The surface this binder covers is mostly a stretch of β-sheet, where aromatic and aliphatic side chains lie among polar and charged ones, with loops at the margins. It belongs to a nuclear transport factor 2 family protein from Vibrio.

The target's sequence: MMLSINKYVIAAALSLITMSAHANTAPSCNNEQVCKFGMAAEDAFFEGWATGDWDMFRDMLKKDDLIFQFPDGPFKGRALGKEGYNNINLWIDHHIEMKNRIHESVRNQRFGIDDWYYFADEAKGHFYGKDYVGSHMIGFRFENDKIVEYREYVGDLTDWK

We start from this 71-residue minibinder: MKVTDNMSAVLKPMPEYEKDPKKYFGLGMILKDLLKDGIDVDEFIASFDEEDRKFLEEAKKALKELEKQNQ

The predicted pose of the binder on its target:
């Protein structure tokens, strides 16, 4: 019996049973502490998306010293330091104001490597008054227990309104 | 690394990319950035199922070949 086949069956079953963002593949890790921090940040990130309460996630961002790399929209590109920190918070503020939500997320890839925690998901929610379906690939880089770099590679290309 | 500017062209010949361009563009970009950061990508690649591993090995090879041409 192949372990990769069993992994997919388990993940698929969990996503069918749960209405939450937690029907997810176990992460592959080469740094136990970074994966611990990454899973906590991932939980806070999706709590923010589900409820509009991003406070736990924001508390994990290194103040005034964060690289924000985003694939599209007004923050497309790579912003450093204080600018990066301000930009990710403006991005969060916008989604709170617009009441944009993700209600379901299945993380089908999760891995920690050195200081990085990456995940990919398939998600459903509500953005700008419409049903939303999207896939995302996001990385968090840690310095101790703080996020010092956020990279998004794949996301919804919906422009800001 | 100068390979960041033309990722779609690097990946376009790959059959996995043709099947799911959004997914494999994202994986290719993660791979490129990990290589640029000096991270040993073998553990990253090994975490994937067979089809994705084949894609990532070919993408690694193509990115390294492009880097040689740009030196």
């Amino acid at each position: 019996m192949m372990l990769s086949i069993n992994k997919y069956v388990i993940a698929a079953a969990l996503s069918l049973i749960t209405m939450s963002a937690h029907a997810n593949t176990a992460p592959s890790c080469n740094n136990e502490q970074v994966c611990k921090f990454g899973m906590a940040a991932e939980d806070a990130f999706f709590e923010g998306w589900a409820t509009g309460d991003w406070d736990m996630f924001r508390d994990m961002l290194k103040k005034d010293d964060l690289i924000f790399q985003f694939p599209d929209g007004p923050f497309k590109g790579r912003a450093l330091g204080k600018e990066g920190y301000n930009n990710i918070n403006l991005w969060i503020d916008h989604h709170i104001e617009m009441k944009n939500r993700i209600h379901e997320s299945v993380r089908n890839q999760r891995f920690g490597i050195d200081d990085w925690y990456y995940f990919a998901d398939e998600a459903k929610g509500h953005f700008y008054g419409k049903d939303y379906v999207g896939s995302h690939m996001i990385g968090f880089r840690f310095e101790n227990d703080k996020i010092v770099e956020y990279r998004e590679y794949v996301g919804d290309l919906t422009d800001w309104k | 690394m100068k390979v960041t500017d033309n990722m779609s062209a690097v990946l376009k010949p790959m059959p996995e990319y043709e099947k799911d361009p959004k997914k494999y563009f994202g994986l290719g970009m993660i791979l490129k950035d990990l290589l640029k950061d000096g991270i040993d990508v073998d553990e990253f690649i090994a975490s994937f199922d067979e089809e994705d591993r084949k894609f990532l090995e070919e993408a690694k090879k193509a990115l390294k070949e492009l880097e040689k041409q740009n030196q």

Every structure and effect we discuss is computed, judged at a predicted interface rather than measured. The binder meets the sheet with its third and fourth helices and adjoining loops. Each variant adds a mutation to the working design, the best so far, and is compared with it.

Should we make Asp33→Asn in the binder's third helix, predicted recognition of the target deteriorates sharply. Asp33 rests against the target's Arg151 and Tyr153 and hydrogen-bonds to the tyrosine; with asparagine, no reliable placement emerges. The shapes are nearly identical, so the negative charge beside Arg151 probably matters.

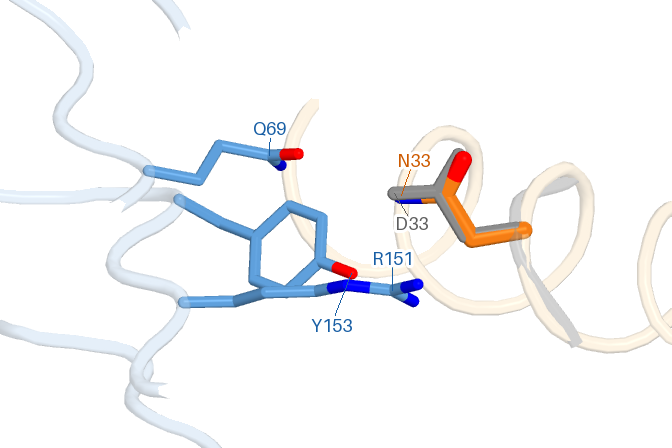
Asp33→Asn overlaid on the earlier pose, with the old side chain gray, the new one orange, and the target's Gln69, Arg151 and Tyr153 blue. Throughout, dashed lines are the polar contacts of just the one model drawn; the description keeps to bonds found in a majority of the models.

For Phe44→Met, in the fourth helix, the prediction is a large gain of affinity. Phenylalanine touches the target's Phe111, while methionine reaches Ile113 as well. The binder's Leu34 gains contact with the target's Trp116, although its Glu43 loses a hydrogen bond to Asn30. A flexible chain may let these surfaces settle together better than a rigid ring does. Met44 enters the working design.

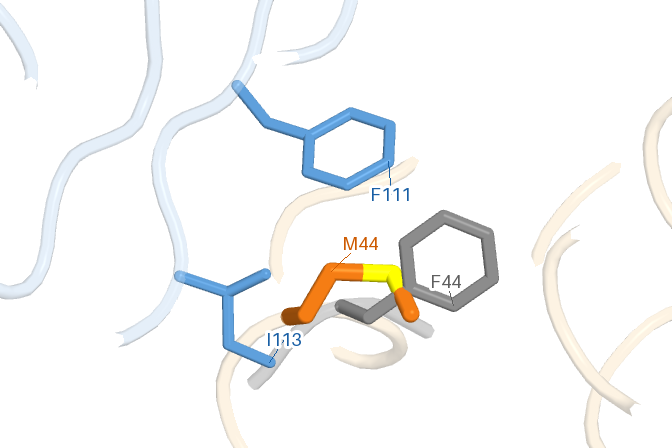
Phe44→Met with the target's Phe111 and Ile113.

The variant carrying Ile39→Leu, in the loop between those helices, outperforms the working design in predicted binding. Leucine keeps the contact with the target's Ile113 and adds Asp114. Met44 lets go of Ile113, but the binder's Leu34 now meets Phe111 and Tyr118. Moving the side chain's branch away from the backbone seems to improve the fit of its neighbor. We carry Leu39 forward with Met44.

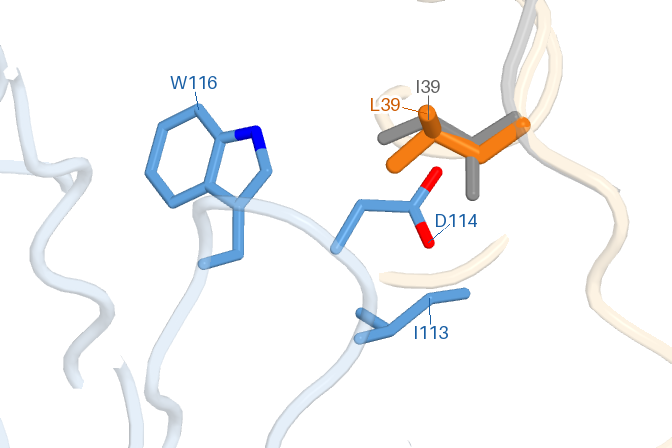
Ile39→Leu with the target's Ile113, Asp114 and Trp116.

If we introduce Ile30→Lys in the third helix, modelled recognition falls steeply. Isoleucine sits against the target's Tyr118, Met137 and Tyr153, and the lysine variant has no dependable bound arrangement. Burying a charge among these largely nonpolar side chains is presumably costly.

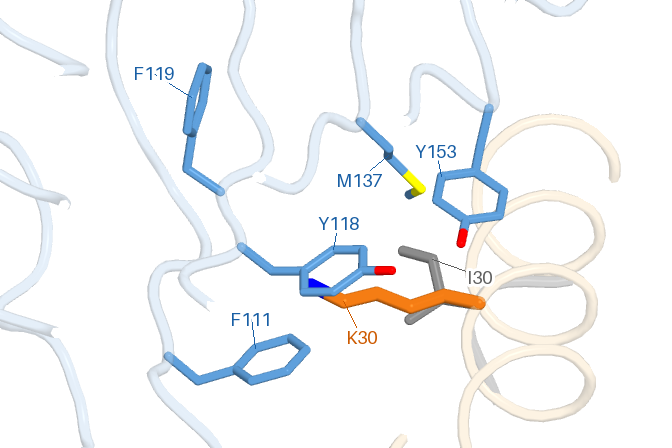
Ile30→Lys overlaid on the earlier pose, with the target's Phe111, Tyr118, Phe119, Met137 and Tyr153.

With Ile30→Trp, the predicted outcome is a loss of affinity. Tryptophan keeps the same partners, but the binder shifts. Its Lys23 and Leu27 leave the target's Met137, and Asp33 stops resting on Arg151. New contacts, from the binder's Met44 to Ile113 and Ser47 to Phe111, evidently do not compensate. The ring looks too bulky for this spot.

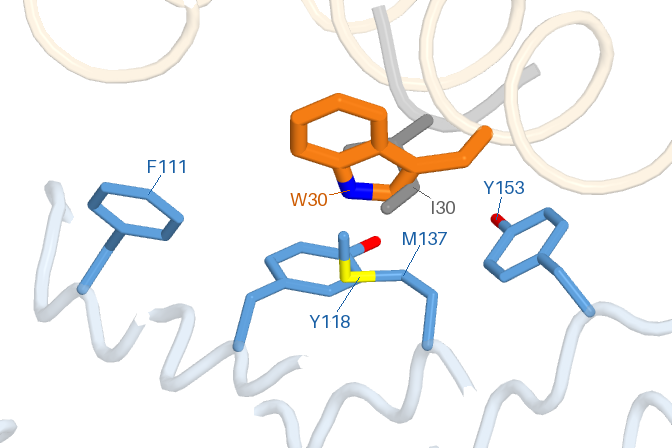
Ile30→Trp with the target's Phe111, Tyr118, Met137 and Tyr153.

A binder bearing Leu27→Arg, a helical turn earlier, falls far short of the working design in computed binding. Leucine lies against the target's Met137, whereas arginine leaves the complex without a credible pose. A charged group is likely a poor partner for that greasy methionine.

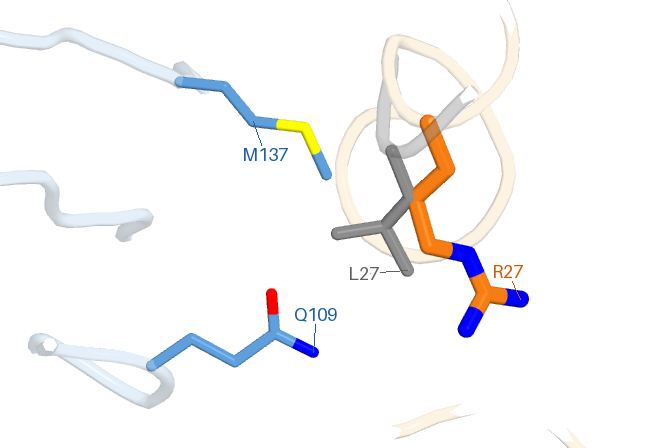
Leu27→Arg overlaid on the earlier pose, with the target's Gln109 and Met137.

Should we make Asp40→Asn in the connecting loop, predicted recognition continues essentially unaltered. Either side chain only grazes the target's Ile113, so this charge appears to contribute little. The working design keeps Asp40.

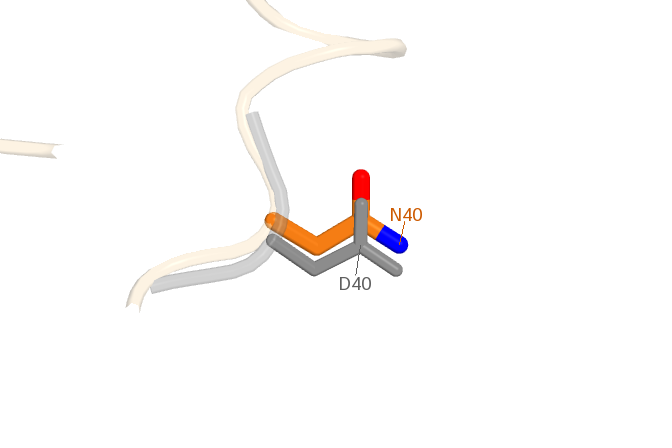
Asp40→Asn, with no target residue near enough to be drawn.

For Met44→Phe, which restores the original ring alongside Leu39, we get a large predicted loss of affinity. Position 44 still touches the target's Phe111, but the binder's Leu34 comes away from Phe111, Trp116 and Tyr118. This supports the idea that methionine helps by allowing Leu34 to reach the sheet.

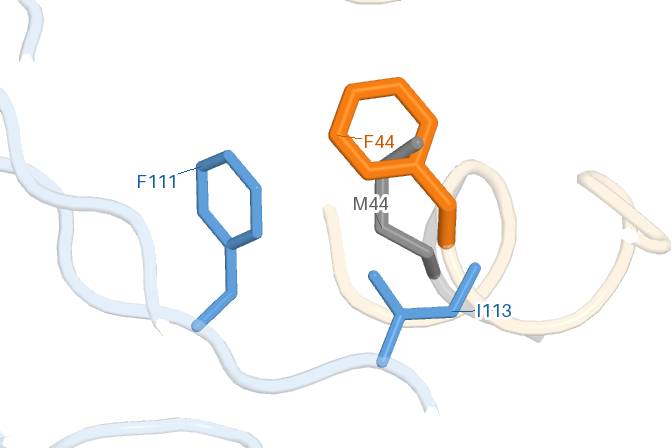
Met44→Phe with the target's Phe111 and Ile113.

The variant with Leu34→Met, in the third helix, does much worse than the working design in modelled binding. Leucine spans the target's Phe111, Ile113, Trp116 and Tyr118; methionine holds only Phe111 and Ile113. The binder's Leu39 picks up Trp116 and Glu43 regains its hydrogen bond to Asn30, apparently to little avail. Leucine's forked end probably fills this patch better than an unbranched chain can.

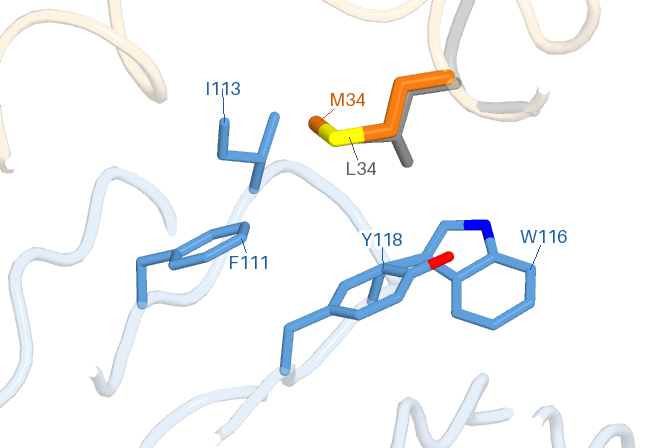
Leu34→Met with the target's Phe111, Ile113, Trp116 and Tyr118.

If we make Lys23→Pro, early in the third helix, recognition is expected to deteriorate. Lysine lies along the target's Met137, which proline scarcely reaches, though the binder's Lys22 gains contact with the target's Leu157. Losing lysine's long hydrocarbon stem may be the cost, and proline may also strain the helix.

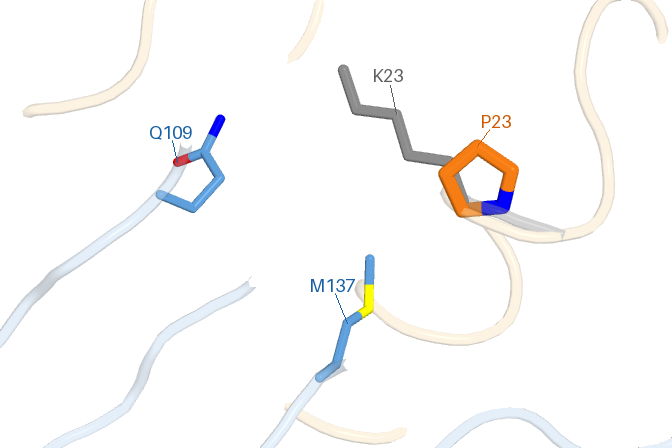
Lys23→Pro with the target's Gln109 and Met137.

With Asp33→Trp, the computed outcome is a severe loss of affinity. In the working design, aspartate hydrogen-bonds to the target's Gln69 and Tyr153 and rests against Arg151. Tryptophan instead touches His136, Met137, Tyr153 and Gly155, with the binder docked differently. That new packing seems a poor substitute for the polar network.

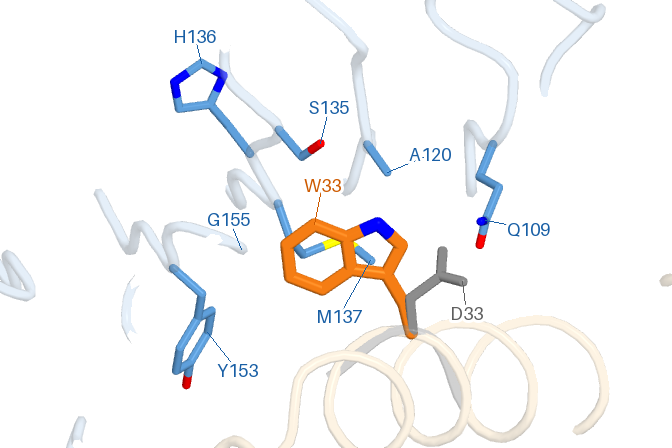
Asp33→Trp, with the old binder overlaid on the new pose and the target's Gln109, Ala120, Ser135, His136, Met137, Tyr153 and Gly155.

A binder carrying Asp33→Thr is predicted to lag far behind the working design. Threonine is small and can hydrogen-bond, yet no convincing complex forms. Like asparagine and tryptophan, it is uncharged, which points again to the value of a carboxylate beside the target's Arg151.

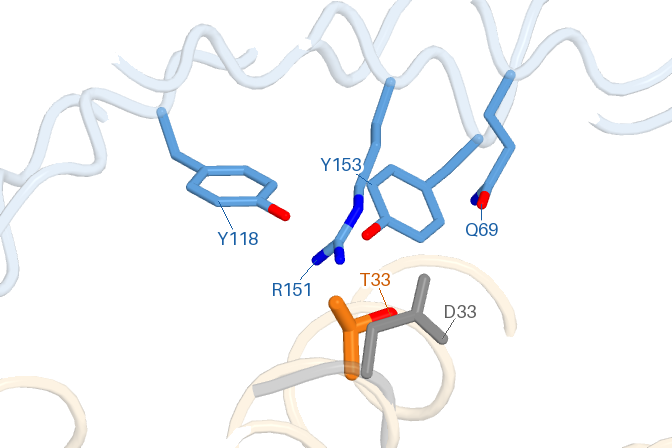
Asp33→Thr overlaid on the earlier pose, with the target's Gln69, Tyr118, Arg151 and Tyr153.

Should we make Ile30→Val, modelled recognition weakens. Valine still meets the target's Tyr118, Met137 and Tyr153, but the binder's Lys23 loses Met137 and its Leu34 loses Phe111. Meanwhile, its Phe25 gains Leu157 and Met44 gains Ile113. Taken with lysine and tryptophan, this suggests a site that wants a nonpolar side chain of isoleucine's size.

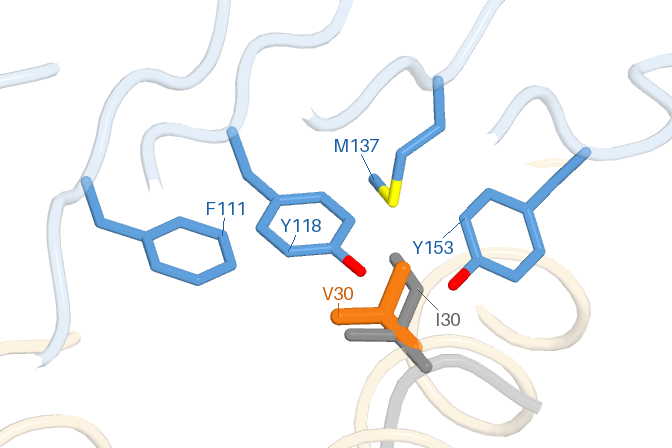
Ile30→Val with the target's Phe111, Tyr118, Met137 and Tyr153.

For Phe48→Tyr, in the loop after the fourth helix, the prediction is a large loss of affinity. Phenylalanine touches the target's Gln109 and Phe111, and tyrosine keeps only Gln109. The binder's Lys23 also slips off Met137, and Leu34 off Trp116. The added hydroxyl may displace the ring, though the contacts do not explain why the effect spreads so far.

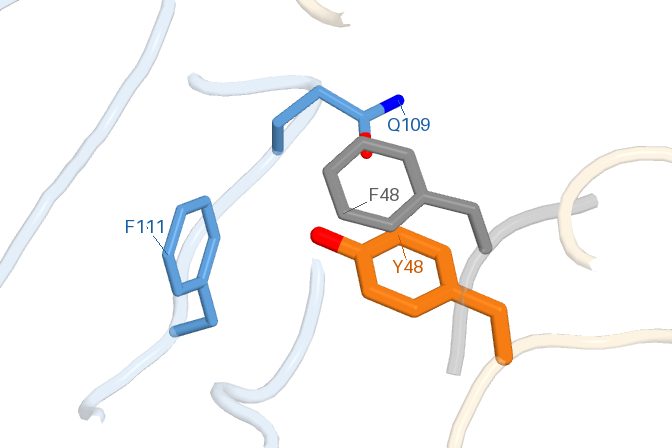
Phe48→Tyr with the target's Gln109 and Phe111.

The variant bearing Asp37→Asn, toward the end of the third helix, trails the working design by a wide margin in predicted binding. Aspartate forms a salt bridge with the target's Arg151. A neutral amide cannot make that ion pair, which plausibly explains why the binder's placement becomes uncertain.

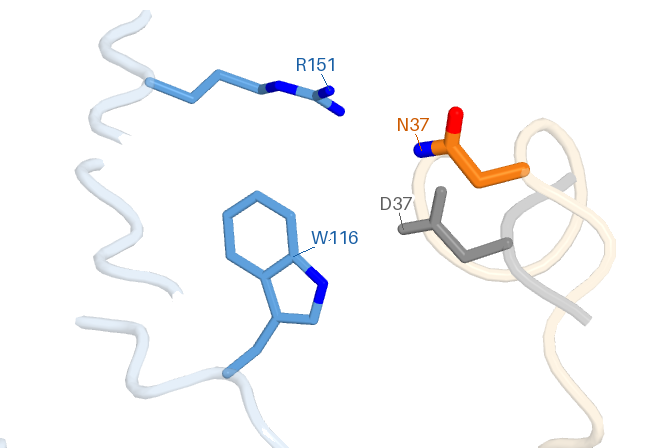
Asp37→Asn with the target's Trp116 and Arg151.

If we introduce Leu34→Asp, computed recognition drops drastically. Leucine's contacts with the target's Phe111, Ile113, Trp116 and Tyr118 give way to a complex with no trustworthy pose. Aspartate is branched much like leucine, but would put a charge in a hydrophobic patch. Together with methionine, it suggests that both shape and greasiness count here.

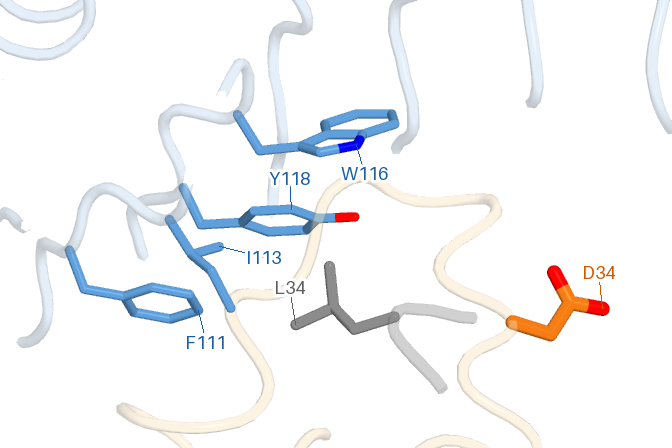
Leu34→Asp overlaid on the earlier pose, with the target's Phe111, Ile113, Trp116 and Tyr118.

The best design overall therefore carries Phe44→Met and Ile39→Leu. It is predicted to bind far better than the starting design, with a confidently modelled interface.

Its sequence: MKVTDNMSAVLKPMPEYEKDPKKYFGLGMILKDLLKDGLDVDEMIASFDEEDRKFLEEAKKALKELEKQNQ

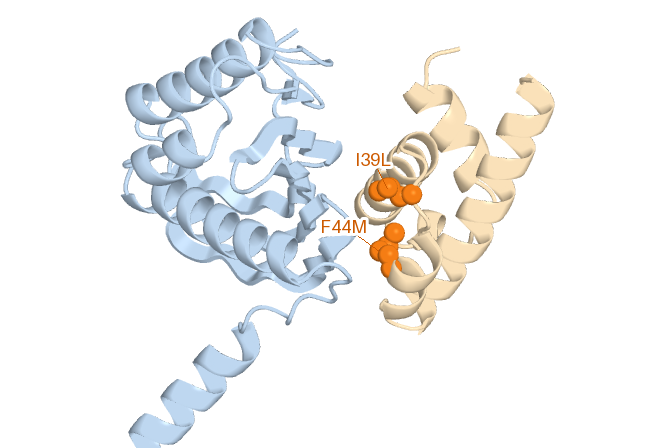
The whole final complex, with the target pale blue, the binder pale orange, and the side chains that differ from the start as orange spheres.

So what does this target want from a binder? The predictions favor a closely fitted hydrophobic core on the third helix: Ile30 against the target's Tyr118, Met137 and Tyr153, and Leu34 against Phe111, Ile113, Trp116 and Tyr118. They favor a flexible Met44 and a leucine at 39, both of which appear to help seat Leu34. Around that core, they prefer the binder's Leu27 and Lys23 on Met137, and its Phe48 on Gln109 and Phe111.

On the polar side, they favor aspartates at 33 and 37 beside the target's Arg151, with Asp33 also hydrogen-bonding to Gln69 and Tyr153. The binder's Lys22 forms a salt bridge with the target's Asp156, and its Met29 touches Tyr153, though neither is tested here. Position 40 tolerates a neutral amide.

The changes to avoid, by these predictions, are putting a charge at 27, 30 or 34, removing the charge at 33 or 37, and placing proline at 23. Even modest changes can be costly: valine at 30, methionine at 34, phenylalanine at 44 and tyrosine at 48 all lower the predicted affinity.